# Nanobody variants against a bacterial thioesterase-like protein

The target was a bacterial fluoroacetyl-CoA-specific thioesterase-like domain-containing protein.

Target sequence: MSTTNRIAPGLEGRLERVVDDRLITMHVGGRGVFATPAMIGLMEGASHKSVEDLLPEGHTTVGYEVHVRHLAPAAPGSTIVVTSRLTDVKGNKLYFDVACHQGELLLGSGTHKRAIVPADF

Starting nanobody (VHH), numbered sequentially: QVQLVESGGGLVQPGGSLRLSCAASRSIADLLVVGWYRQAPGKERESVASHIIGSTASYADSVKGRFTISRDNAKNTVYLQMNSLKPEDTAVYYCTTLGLRDPDDSWGQGTQVTVSS

All structures and shifts in binding described here came from computation, not experiment.

## 1. I52E, S55N, P103L

The first variant combined I52E and S55N in CDR2 with P103L in CDR3, and predicted affinity fell. Neither it nor the starting design had a reliable pose, so contacts could not explain the difference. The starting design remained the incumbent.

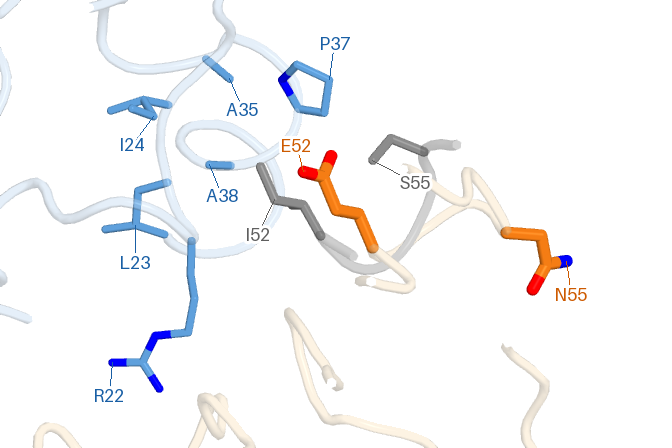
I52E and S55N with target Arg22, Leu23, Pro37 and Ala38, showing old side chains in gray, new ones in orange and target residues in blue. Each close-up shows one of several predicted models, with close polar atoms joined by dashes; only those that persist from model to model count as bonds in the text.

## 2. P103L

With P103L alone, predicted affinity rose, and this variant became the incumbent. A well-defined pose emerged, with binder Leu103 against target Leu15, Gly45 and Lys49. Leucine probably reached this largely nonpolar patch better than proline could. By comparison, one or both CDR2 changes in variant 1 had outweighed that benefit.

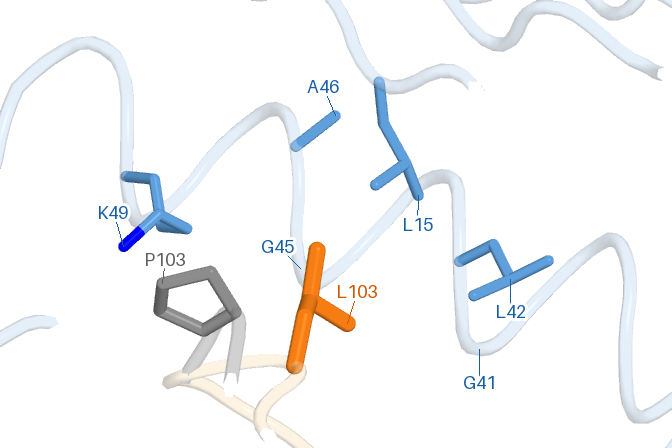
P103L with target Leu15, Gly45 and Lys49, the old binder overlaid on the new pose.

## 3. S58W, T97E, L100N

S58W in CDR2, together with T97E and L100N in CDR3, was expected to reduce affinity greatly. No reliable pose remained. The original residues had only grazed the target: Ser58 at Ile24 to Met26, Thr97 at Arg22, and Leu100 at Gly41, Glu44 and Gly45. Added bulk or polarity may have fitted poorly, but no single cause was isolated.

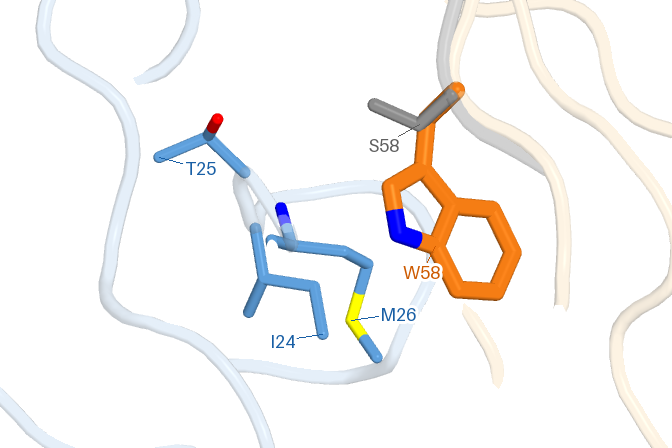
S58W with target Ile24, Thr25 and Met26, the variant overlaid on the earlier pose.

## 4. S50A, R101E, D105N

Computed binding went down sharply with S50A in CDR2 and R101E and D105N in CDR3, and the pose became uncertain. Binder Arg101 had rested on target His48 and hydrogen-bonded to Thr60, while Asp105 had formed salt bridges with target Arg17 and Arg22. Reversing one charge and removing the other plausibly mattered more than changing Ser50, which only brushed target Asp21.

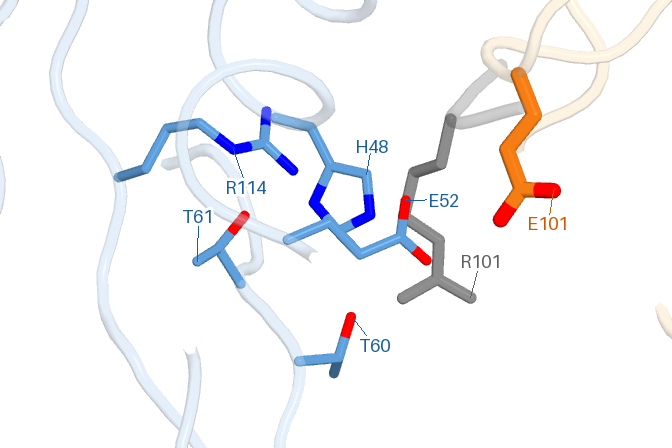
R101E with target His48, Glu52, Thr60, Thr61 and Arg114.

## 5. D102G, L103A, D105Q

The CDR3 changes D102G, L103A and D105Q caused a large decrease in predicted affinity. No dependable pose was found. Alanine shortened the nonpolar side chain at 103, and neutral glutamine could not replace the salt bridges of Asp105. Binder Asp102 had made only slight contact with target Lys49, although glycine there might also have loosened the loop.

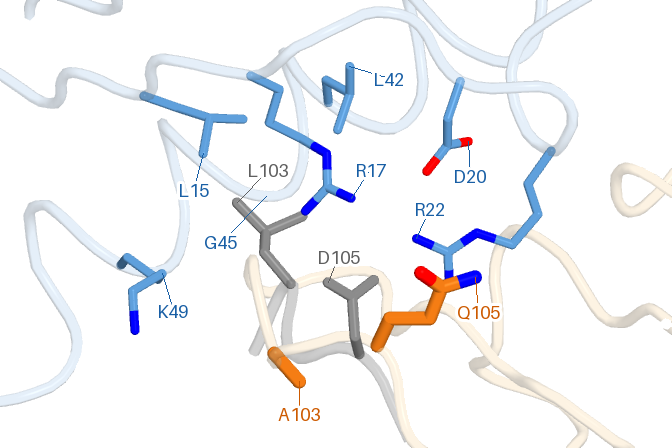
L103A and D105Q with target Leu15, Arg17, Arg22 and Lys49, the variant overlaid on the earlier pose.

## 6. V33G, R101K, D105L

When V33G in CDR1 accompanied R101K and D105L, predicted affinity fell steeply. The pose was again unresolved. Binder Val33 and Asp105 had both engaged target Arg22, so the variant removed a packing partner and a countercharge from the same arginine. R101K preserved the positive charge, and its own effect could not be separated.

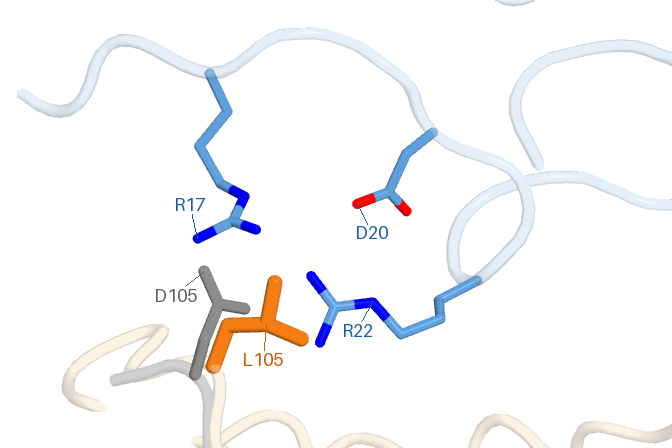
D105L with target Arg17, Asp20 and Arg22, the variant overlaid on the earlier pose.

## 7. L98F

The single CDR3 change L98F was expected to reduce affinity. Binder Leu98 had lain against target Arg17, whereas the phenylalanine variant had no settled pose. Both residues are hydrophobic, so the size or rigid shape of the ring was the likelier problem.

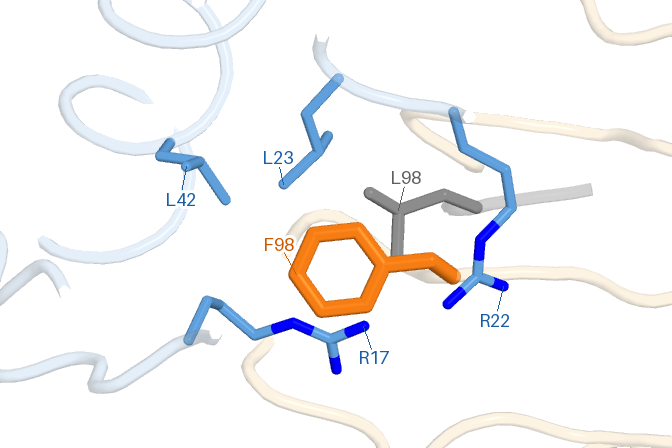
L98F with target Arg17, Arg22, Leu23 and Leu42.

## 8. L32S, T96S, L100M

Combining L32S in CDR1 with T96S and L100M in CDR3 sent computed binding far down. No clear pose survived. Binder Leu32 had covered target Gly41 and Leu42, a helix surface poorly suited to a small polar serine. Thr96 had both hydrogen-bonded to and packed against target Arg22, and serine lacks its methyl group. Leu100 had made little contact. The variant 2 design remained the incumbent.

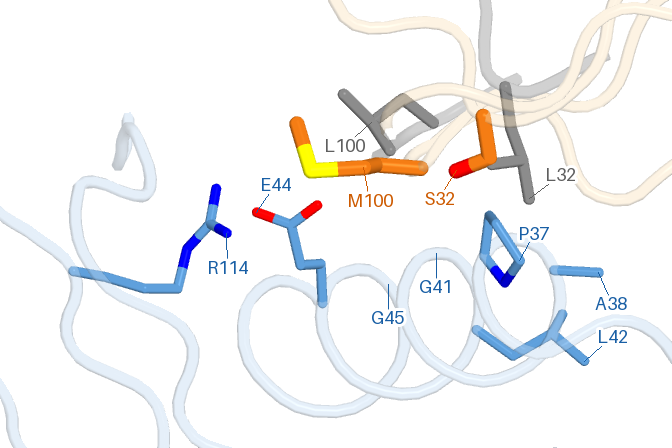
L32S and L100M with target Gly41, Leu42, Glu44 and Gly45.

## 9. I53R, L100A, R101K

Predicted affinity increased with I53R in CDR2 and L100A and R101K in CDR3, and all three were carried forward. Binder Ile53 had only skimmed target Pro37, whereas Arg53 formed a salt bridge with target Glu44. Lys101 lacked the earlier bond to Thr60 but lay along target Gly45, His48 and Glu52, forming a salt bridge with the last. Ala100 made only light contact.

Elsewhere, binder Leu98 gained packing on target Leu23, while Ser47 lost target Asp21 and Leu103 lost Gly45. The new charge pairs may have helped, but no change was tested alone.

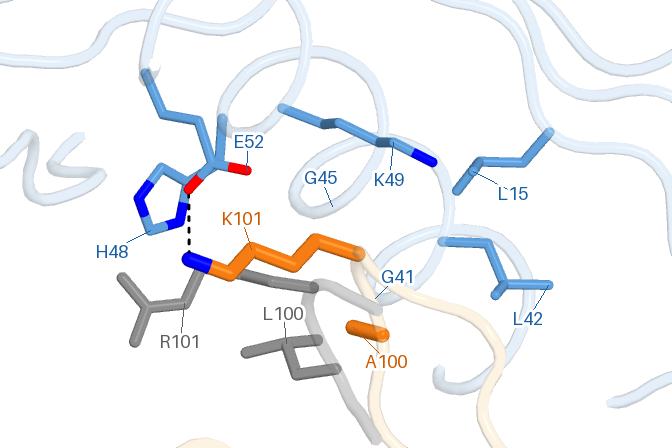
R101K and L100A with target Gly41, Gly45, His48 and Glu52, the old binder overlaid on the new pose.

## 10. R53W

With R53W alone, predicted affinity decreased sharply. Tryptophan gave up the salt bridge to target Glu44 and hardly reached Pro37. Despite some new packing elsewhere, binder Ser55 lost target Pro37 and Lys101 lost target Glu52. The bulky ring appeared to suit this position poorly and may have shifted the wider interface.

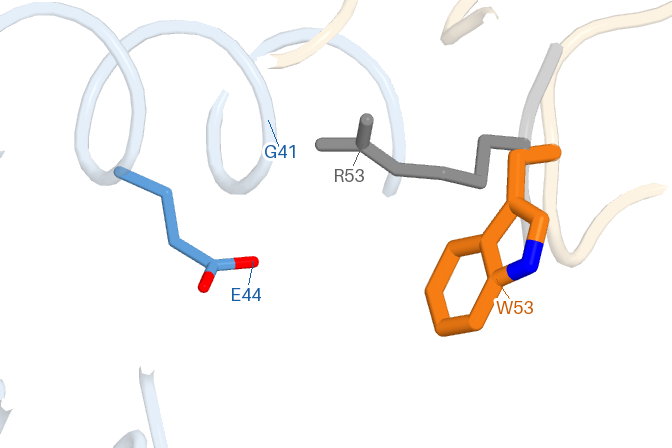
R53W with target Gly41 and Glu44.

## 11. I28V, A57P, D104S

I28V, A57P and D104S, one in each CDR, were expected to enhance affinity greatly, and the variant became the incumbent. None of these positions contacted the target consistently before or after, so any effect was probably indirect, perhaps through loop shape.

The binder's Thr97 backbone gained a hydrogen bond to target Arg22, and Lys101 gained bonds to target Thr60 and the Thr61 backbone. Binder Leu98 lost target Leu23, and Lys101 lost Gly45. The Arg53 salt bridge also disappeared, suggesting that it was not essential.

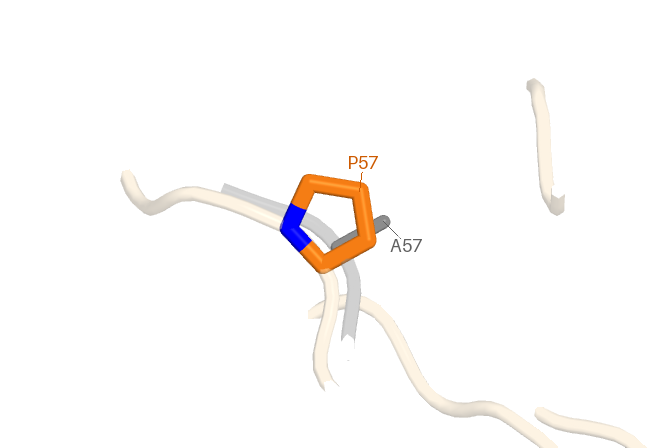
A57P, with no target residue near enough to draw.

## 12. S55T, T96F, L103A

Computed binding went down substantially with S55T, T96F and L103A. Binder Thr55 kept the contact with target Pro37, but Phe96 lay against Arg22 without the hydrogen bond of threonine. Leu103 had covered target Leu15, Leu42, Gly45 and Lys49, while alanine merely brushed Arg17. The bonds from binder Thr97 to Arg22 and Lys101 to Thr60 also vanished. New polar contacts with target Asp21 and Glu52 apparently did not compensate.

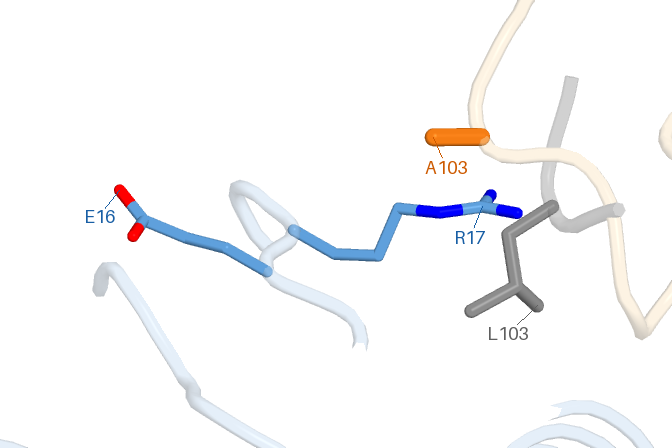
L103A with target Glu16 and Arg17, the old binder overlaid on the new pose.

## 13. A100R, K101R, D105T

The CDR3 combination A100R, K101R and D105T produced a large fall in predicted affinity. Binder Arg100 touched the target as lightly as alanine had, and Arg101 kept His48 and Thr60 but lost the Thr61 backbone. Thr105 only packed against target Arg22, forfeiting both salt bridges. Binder Tyr37, Thr97 and Leu98 also lost contacts with target Arg22 or Arg17, consistent with Asp105 helping to organize this region.

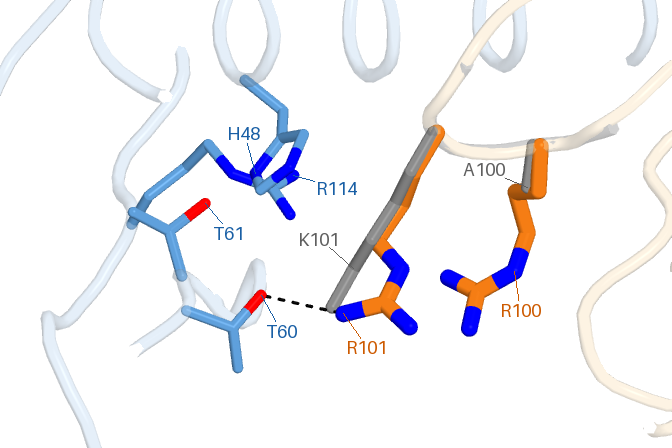
K101R and A100R with target His48, Thr60, Thr61 and Arg114.

## 14. V28I, G54D, S58N

V28I, G54D and S58N left predicted affinity essentially unchanged, and the incumbent was retained. Binder positions 28 and 54 made no lasting target contact. Asn58 hydrogen-bonded to the backbone of target Ile24 and Met26, which serine had only grazed. Binder Arg53 regained its salt bridge to Glu44, while Ser55 lost Pro37. The added polar contacts thus brought no evident net benefit.

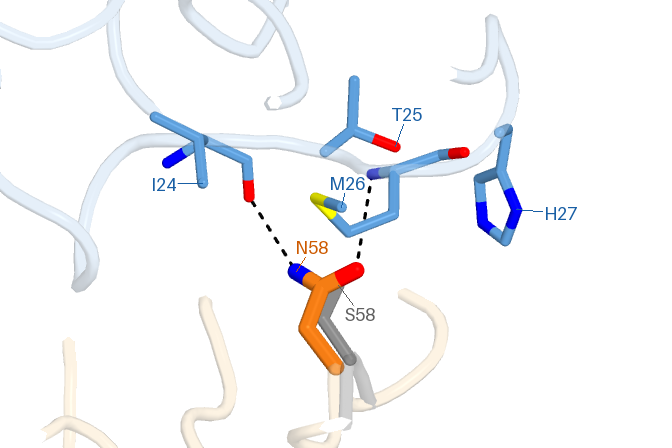
S58N with target Ile24, Thr25, Met26 and His27.

## 15. L32V, I52V, L98F

Together, L32V, I52V and L98F were expected to reduce affinity severely. The variant had no reliable pose. Binder Ile52 had nestled against target Leu23, Pro37 and Ala38, and Leu32 against Gly41 and Leu42. The shorter valines may have left these surfaces underfilled, although L98F had already been unfavorable alone.

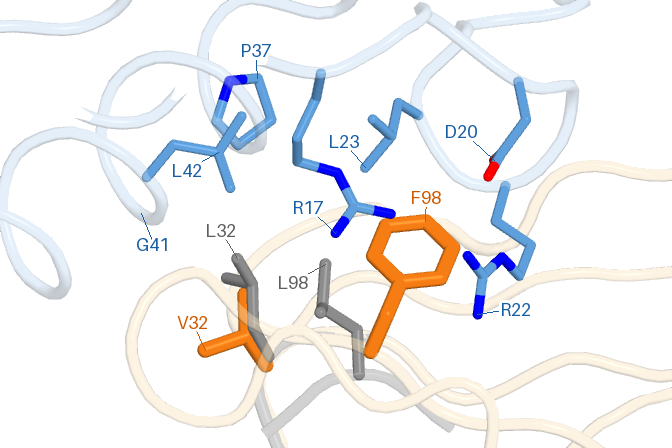
L98F and L32V with target Arg17, Leu23, Gly41 and Leu42, the variant overlaid on the earlier pose.

## 16. I52F, P57T, K101R

Predicted affinity decreased greatly with I52F, P57T and K101R. Binder Phe52 extended its packing to target Arg22 and Ala35, Arg101 retained the lysine's hydrogen bonds, and Thr57 stayed clear of the target. Binder Ser55 lost target Pro37 and Leu103 lost Leu42, but other contacts appeared. The contacts did not explain so large a decline.

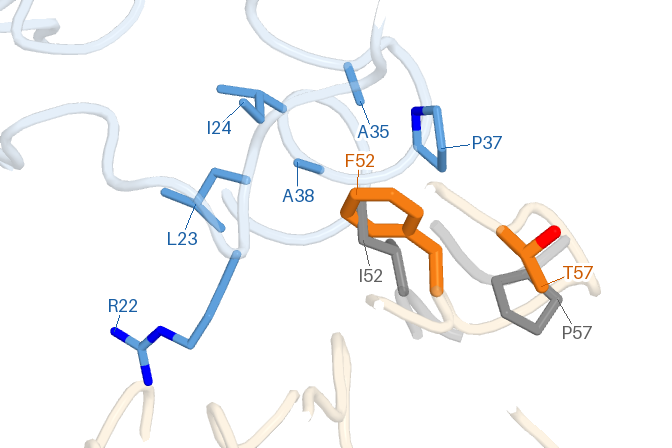
I52F and P57T with target Arg22, Leu23, Ala35, Pro37 and Ala38.

## 17. P57E, L98F, K101G

With P57E, L98F and K101G, computed binding went far down. Binder Gly101 scarcely met target His48 and had no side chain to bond with Thr60 or Thr61. Phe98 added packing on target Leu23 and Leu42, but Leu103 lost Leu42, Asp105 lost its salt bridge to Arg17, and Thr97 lost its bond to Arg22. The ring may have displaced its neighbors. Glu57 made no persistent contact.

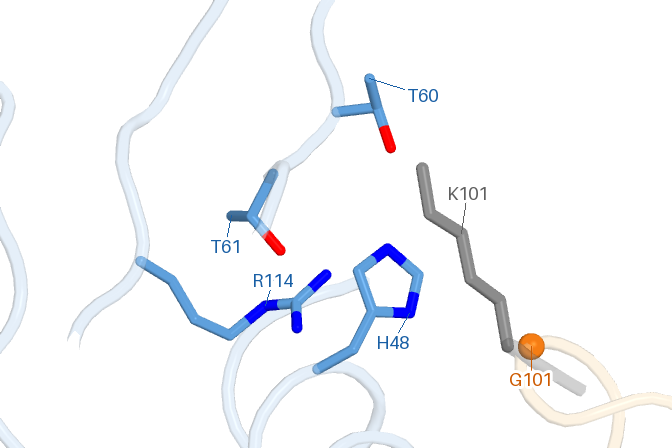
K101G with target His48, Thr60, Thr61 and Arg114.

## Final design and target preferences

Variant 11 was the best overall, with a confidently modelled interface and much higher predicted affinity than the start. It carried I28V, I53R, A57P, L100A, R101K, P103L and D104S.

Final sequence: QVQLVESGGGLVQPGGSLRLSCAASRSVADLLVVGWYRQAPGKERESVASHIRGSTPSYADSVKGRFTISRDNAKNTVYLQMNSLKPEDTAVYYCTTLGAKDLSDSWGQGTQVTVSS

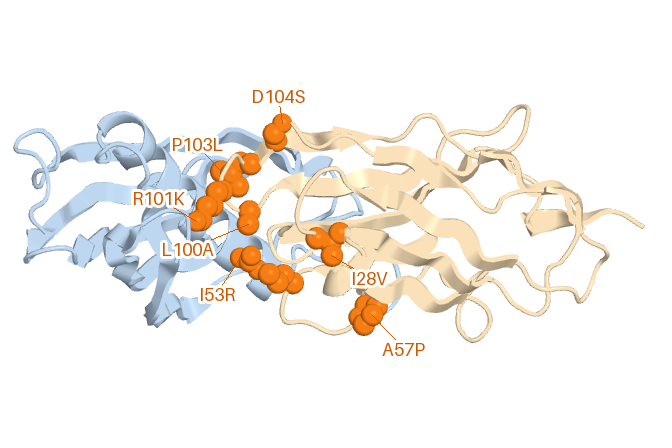
The final complex, with the target in pale blue, the binder in pale orange and side chains differing from the start as orange spheres.

The predictions favored a binder that surrounded target Arg17 and Arg22. Acidic Asp105 paired with both, Thr96 and the Thr97 backbone supplied hydrogen bonds, and Val33, framework Tyr37 and Leu98 provided packing. They also favored medium-sized aliphatic residues on nonpolar surfaces: Leu103 at target Leu15, Leu42, Gly45 and Lys49, Leu32 at Gly41 and Leu42, and Ile52 at Leu23, Pro37 and Ala38. A long hydrogen-bond donor such as Lys101 suited target His48, Thr60 and Thr61, despite the nearby positive charge of Arg114.

The clearest changes to avoid were phenylalanine at binder position 98 and tryptophan at 53, each unfavorable alone. Neutralizing Asp105, shortening Leu32, Ile52 or Leu103, and replacing Pro57 were also disfavored, though only in combination with other changes. Extra contacts did not by themselves ensure higher predicted affinity.